# Designing a minibinder for a Cetobacterium DUF2577 family protein

A phenylalanine in a loop is the landmark of this site on a DUF2577 family protein from Cetobacterium, with a methionine-rich helix and a strand edge nearby. Our 71-residue minibinder starts by pairing its own strand with that edge and laying its first and third helices against the target.

Target sequence: MNYQTEMVKMMKQRENKEVEFEPCIGRVIKAPPEIEISIYDGQVILLPHKLYMNDRLYNDYTREFDIEGDITEITIESTSSSVEASPGPHKHKHGTIEGTGKYKAVGTIINTDTLIVGDYVKVVPTEKGQKWFIDSKYRKVKP

Starting binder: QNPIRVDGEDSLGELLVGMLVAKMFKIVDEKDKKELMDAVKEAKKEGLSPEEQLDRVEEVFEKIMKRKKKQ

The predicted pose of the binder on its target:
């Protein structure tokens, strides 16, 4: 690797006002809503005015679902009284209720968590580095 | 340790200082990192603009690379 060549290239980019910022790894140093992201090995902090966060990372991101399928096994354990029957009250123990069937369900899934301090994120520059997207959250494979 | 806080619309110079220093950190050893950080600190104490800070840092980096080339 020729470090002098890389340095000359960066200087030329600076002189020509052609500096290009690249996607990089950031670290959350202040959690939402006033999120702050540290980039460049801690040399730079991106403040909220510079940031757009992926909507899916917010703790209020909501999705609809519509699911259906087969119930191949259901087991319900209960100990309760059965309905009164002649000739008098009994207490029945229902060990398990087993069966099969089908299900359909619709509803919403709402995130209950968001970015926290220490999380790693991919940040993507736009507008020549004037704005940055917080694109995705990552886990470091070797901490 | 003295991160550049990027806020406001005319922050290109500050971002460039941070980016350049970080790229240099990937090339140099720990002793050289300290030398680069000291240069940034001194330039800030002198009240130098981000552009002048970049010039100072580039000078220090070139000195470091010359020393390593002699090996």
């Amino acid at each position: 690797m020729n470090y002098q060549t890389e340095m000359v290239k960066m200087m030329k980019q600076r002189e020509n006002k052609e500096v290009e910022f690249e996607p990089c790894i950031g670290r959350v140093i202040k959690a939402p809503p006033e999120i702050e992201i540290s980039i460049y090995d801690g040399q730079v902090i991106l403040l909220p005015h510079k940031l757009y966060m992926n909507d899916r990372l917010y703790n209020d991101y909501t999705r609809e679902f519509d699911i259906e399928g087969d119930i191949t096994e259901i087991t319900i354990e209960s100990t309760s009284s059965s309905v009164e029957a002649s000739p008098g009250p009994h207490k029945h123990k229902h060990g398990t209720i087993e069966g099969t069937g089908k299900y359909k369900a619709v509803g919403t899934i709402i995130n209950t968590d968001t970015l926290i301090v220490g999380d790693y994120v991919k940040v993507v520059p736009t507008e020549k580095g004037q704005k940055w997207f917080i694109d995705s959250k990552y886990r470091k494979v070797k901490p | 340790q003295n991160p550049i806080r990027v806020d406001g619309e005319d922050s290109l110079g500050e971002l460039l200082v941070g980016m350049l220093v970080a790229k240099m950190f990937k090339i140099v050893d720990e002793k050289d990192k300290k030398e680069l950080m000291d240069a940034v600190k001194e330039a800030k104490k002198e009240g130098l603009s981000p552009e002048e800070q970049l010039d100072r840092v580039e000078e220090v980096f070139e000195k470091i690379m010359k020393r390593k080339k002699k090996q």

All structures and binding changes here are computed, not measured. Each variant is built on the current lead, the best design so far. Residues belong to the binder unless labelled as the target's.

## 1. E9L and L16F

Predicted affinity after E9L and L16F stands below that of the starting design. Loop residue E9 only grazes the target, while L16 in the first helix rests on target V19 and F21. The variant has no reliable pose, so crowding by the ring is only a guess.

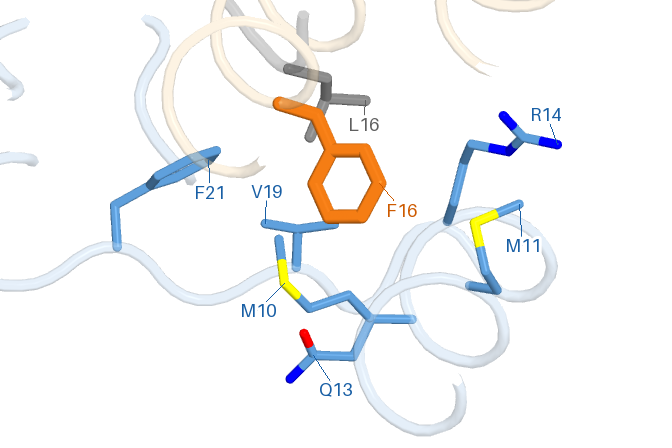
L16F near target R14, V19 and F21, with the old side chain gray, the new one orange and the target's residues blue. The close-ups each come from a single predicted structure, whose polar contacts are dashed; only those that persist from model to model count as bonds in the text.

## 2. G8I and E14F

The binder bearing G8I and E14F is predicted to engage the target about as tightly as the current lead. The loop's backbone hydrogen bond from G8 to target K50 goes, and L15 picks up target V44. Both new side chains merely brush the surface, probably burying little.

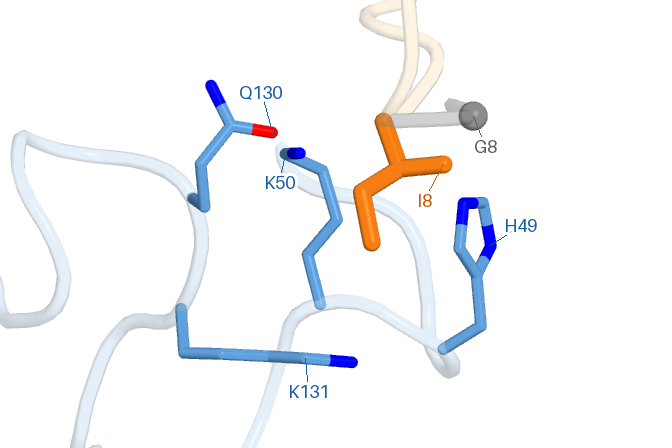
G8I beside target K50, Q130 and K131.

## 3. D55L and E62L

D55L with E62L is modelled as affinity-neutral. Leucine cannot keep D55's salt bridge from the third helix to target R14, and position 62 makes no lasting contact either way. That bridge seems dispensable, though new contacts from S11 and L12 may compensate.

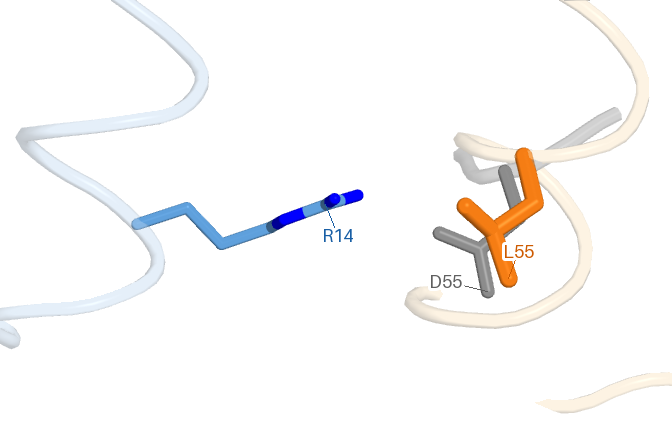
D55L beside target R14.

## 4. M19I and M37Y

The M19I and M37Y variant underperforms the current lead in predicted binding. M19 lies against target F21 and Y40, while M37 in the second helix hardly reaches target Q43. Branched isoleucine may fit the aromatics less well, but no dependable pose emerges to check.

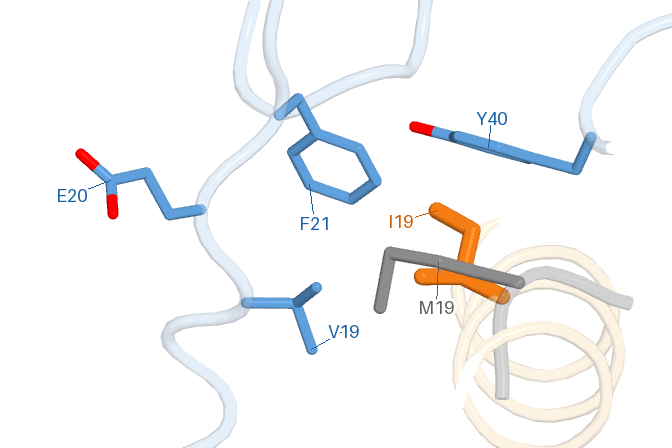
M19I near target F21 and Y40.

## 5. P3A, M19R and D29N

After P3A, M19R and D29N, the binder shows a predicted gain in affinity. R19 still lies on target F21 and Y40 and adds a hydrogen bond to the target's E20 backbone. A long stem with a polar tip plausibly suits this spot, although the substitution is not isolated. A3 keeps proline's contact with target I45, and position 29 stays clear of the interface. All three carry forward.

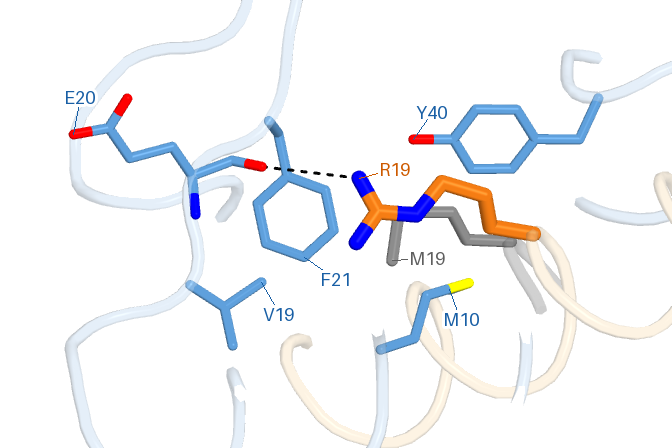
M19R with target E20, F21 and Y40.

## 6. D10N and L20R

From what the model says, D10N with L20R likely diminishes binding sharply. In the current lead, loop residue D10 hydrogen-bonds to target Q130 and L20 lightly touches target M10. Charge beside the methionine-rich helix could be costly, but the complex is too uncertain to tell.

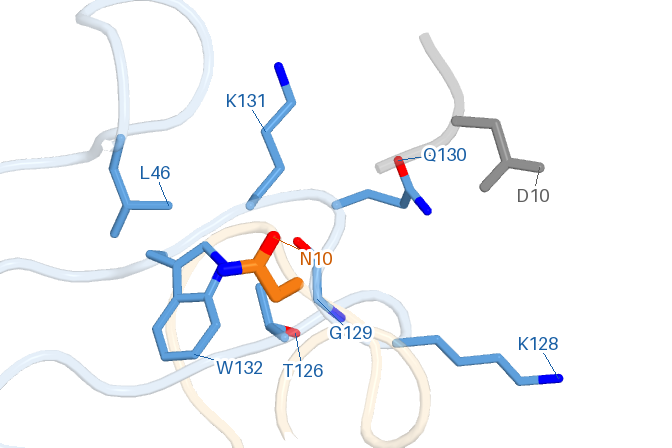
D10N, laid onto the earlier design's pose, near target K128, G129 and Q130.

## 7. R5V and R19I

Computed affinity after R5V and R19I falls below the current lead's. On the strand, V5 still covers target I45 and L47 but gives up the salt bridge to target E36. I19 keeps the aromatic contacts and adds target M10, yet cannot bond to the target's E20 backbone. The extra packing apparently fails to repay these polar losses.

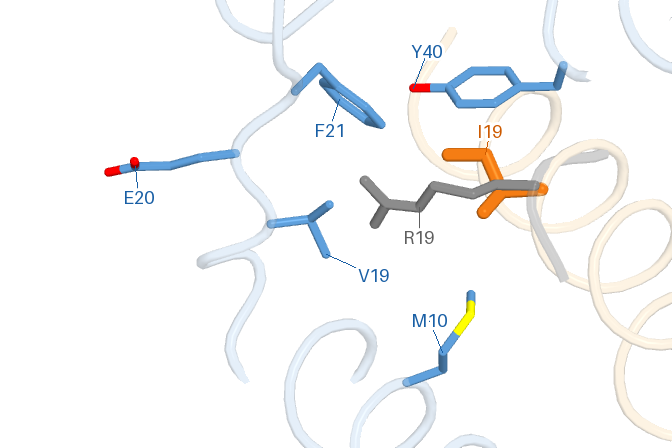
R19I with target M10, E20, F21 and Y40.

## 8. K23E and E58K

With K23E and E58K, the binder is expected to hold about as tightly as the current lead. Position 23 in the first helix leaves target M10 and just skims target E6, while K58 in the third settles on target M7. Neither original charge appears essential.

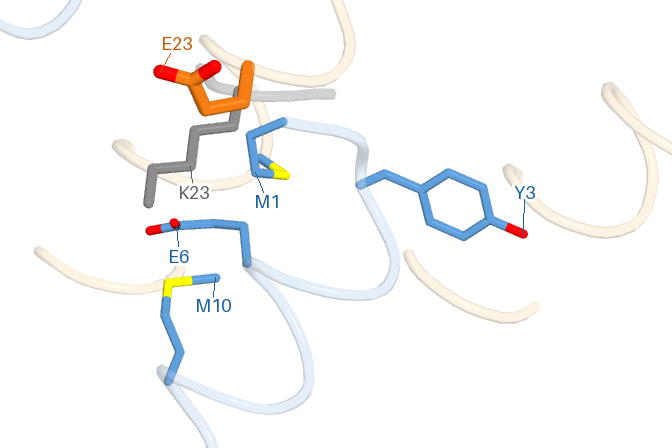
K23E near target Y3, E6 and M10.

## 9. I4N, G8F and F61L

Together, I4N, G8F and F61L are predicted to be strongly affinity-reducing, and the pose becomes unreliable. I4 pairs its backbone with target Q43 and I45, G8 bonds to target K50, and F61 covers target M7. Asparagine is a poor strand former and leucine offers less surface than phenylalanine, so there are several suspects.

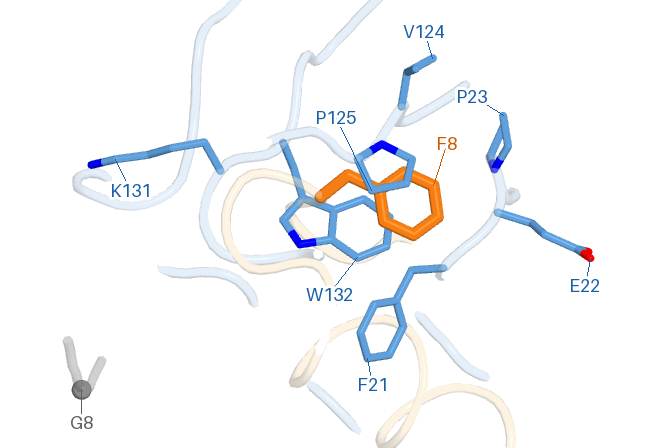
G8F, laid onto the earlier design's pose, near target F21, K131 and W132.

## 10. L16M and K23F

The L16M and K23F variant outperforms the current lead in predicted binding. Flexible M16 keeps target V19 and F21 and also reaches target R14. Where lysine meets only target M10, F23 spreads across target Y3, E6 and M10, while K26 and I27 gain contacts on the same target helix. Broader packing probably explains the gain, and both substitutions stay.

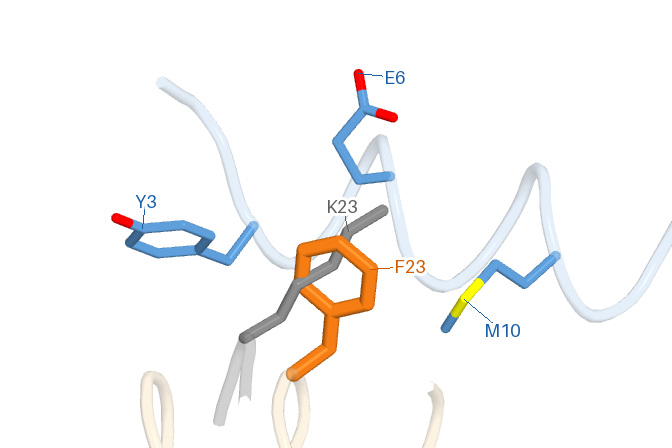
K23F against target Y3, E6 and M10.

## 11. M16G and V21H

After M16G and V21H, the binder shows a large predicted loss in affinity, with no trustworthy pose. Glycine removes the side chain touching target R14, V19 and F21, and tends to loosen helices. Histidine also adds bulk where V21 meets target Q43, so either could be responsible.

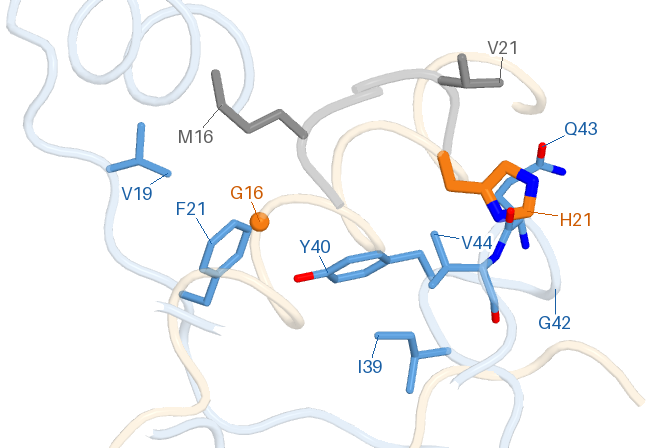
V21H and M16G, laid onto the earlier design's pose, near target V19, F21 and Q43.

## 12. R5K and L15E

The model suggests that R5K with L15E greatly weakens binding, and it cannot place the binder with confidence. Lysine retains the charge that R5 offers target E36. The likelier culprit is glutamate, which replaces a leucine nestled among target F21, G129 and W132, where a charge would be costly to bury.

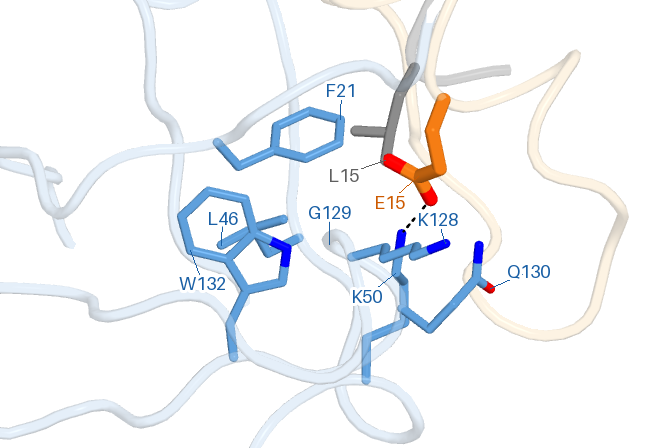
L15E near target F21, G129 and W132.

## 13. S11V, A22S and L48V

Predicted affinity after S11V, A22S and L48V sits below that of the current lead. V11 touches target Q130 but loses serine's hydrogen bonds to target K50, G129 and Q130, and D10's bond goes too. S22 adds bonds to target D41 and the target's Y40 backbone, apparently too little compensation. Position 48 lies off the interface.

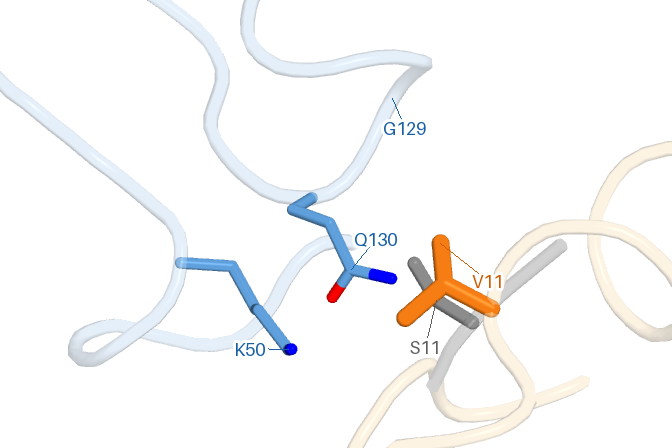
S11V beside target K50, G129 and Q130.

## 14. I4K, L15I and V21A

The binder bearing I4K, L15I and V21A is predicted to engage the target far less tightly, and its placement is unresolved. This charges the pairing strand, reshapes the side chain against target F21 and W132, and trims the one on target Q43. Their effects cannot be separated.

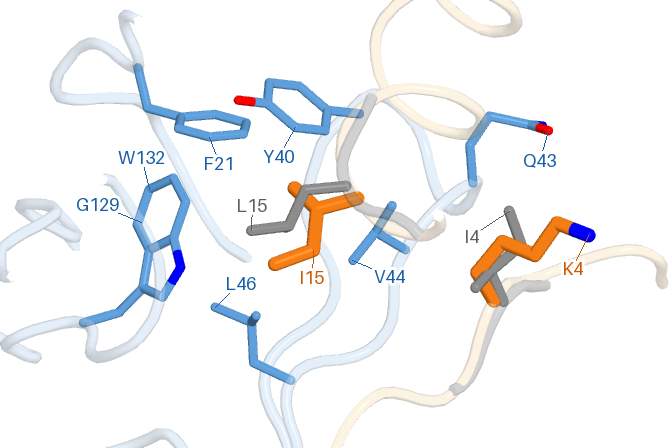
L15I and I4K near target F21, Q43, V44 and W132.

## 15. F23H and K26F

F23H with K26F is computed to be affinity-reducing. H23 keeps phenylalanine's partners and adds target M7, but its ring is more polar. F26 touches target Y3 and D41 without lysine's salt bridge to the latter, and L20 loses target M7. Poorer chemical matching may be the cost.

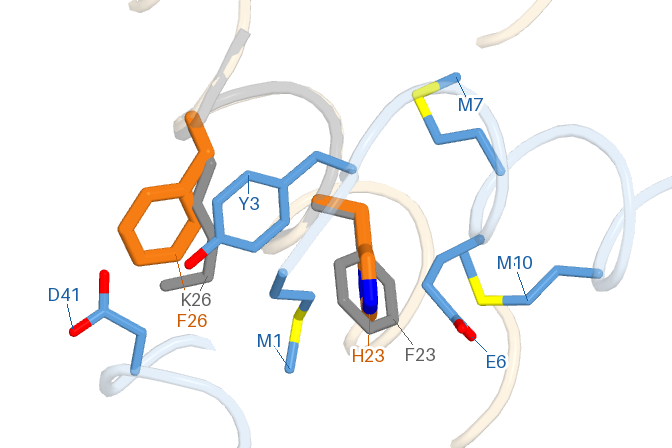
F23H and K26F with target Y3, M10 and D41.

## 16. D10E and R19P

The D10E and R19P variant trails the current lead badly in predicted binding and yields no credible pose. Glutamate lengthens the side chain bonded to target Q130. Proline is probably more disruptive, since it breaks helices and removes arginine's reach to target M10, E20, F21 and Y40.

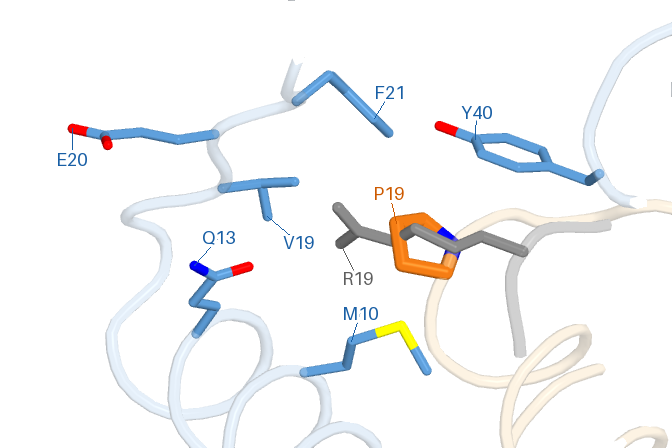
R19P, laid onto the earlier design's pose, near target E20, F21 and Y40.

## 17. D7E, E9Q and L54N

After D7E, E9Q and L54N, the binder shows a predicted drop in affinity. Loop residue E7 keeps its backbone bond to target H49 but loses aspartate's side-chain bond and packing there. Q9 stays peripheral, and N54 still meets target R14, with a more polar surface. K26 also loses target Y3 and D41, so the cause may be distributed.

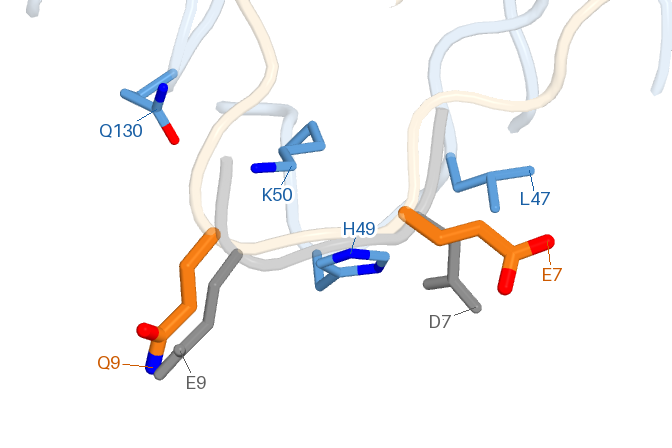
D7E and E9Q near target L47, H49, K50 and Q130.

## 18. L12T and E58M

According to the model, L12T with E58M likely enhances binding greatly. T12 retains leucine's contacts with target V19 and F21 and adds a hydrogen bond to target Q130, while D10's bond to that residue disappears. M58 gives up the salt bridge to target R14 but stays on target M11, arguably a better partner for a nonpolar side chain. Neither is tested alone, and both are kept.

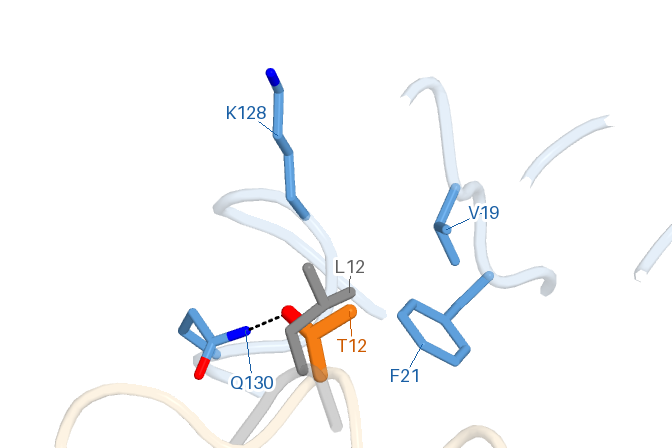
L12T with target V19, F21 and Q130.

## What this target wants

Variant 18 is the best overall, carrying P3A, L12T, L16M, M19R, K23F, D29N and E58M. Its modelled interface is confident, and its predicted binding is far better than at the start.

Final binder: QNAIRVDGEDSTGELMVGRLVAFMFKIVNEKDKKELMDAVKEAKKEGLSPEEQLDRVMEVFEKIMKRKKKQ

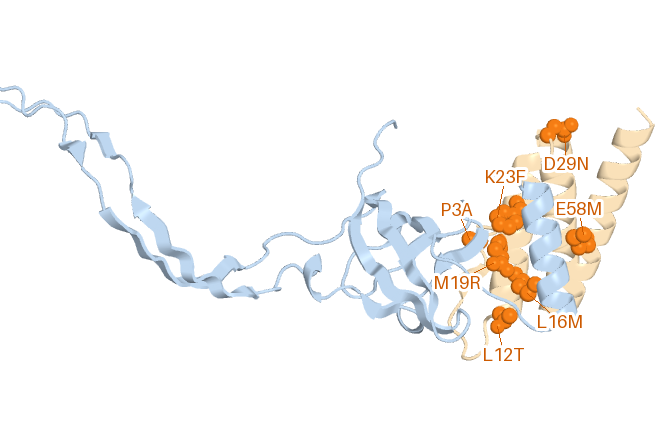
The final complex, with the target pale blue, the binder pale orange and side chains that differ from the start as orange spheres.

The predictions favor an intact strand at positions 4 to 6, paired with target Q43, I45 and L47, with R5 reaching target E36. Around target F21, they favor nonpolar L15 and flexible M16, alongside T12 and R19, which both pack and hydrogen-bond. The methionine-rich helix appears to suit hydrophobic L20, F23, M58 and F61. At the edges, the favored residues are short, polar D7 and S11, with positively charged K26 facing target D41. The salt bridges from positions 55 and 58 to target R14 look negotiable.

Since every variant combines substitutions, the warnings are inferences. The predictions argue against charge at 15 or 20, polar replacements for I4, glycine or proline in the first helix, and isoleucine at 19.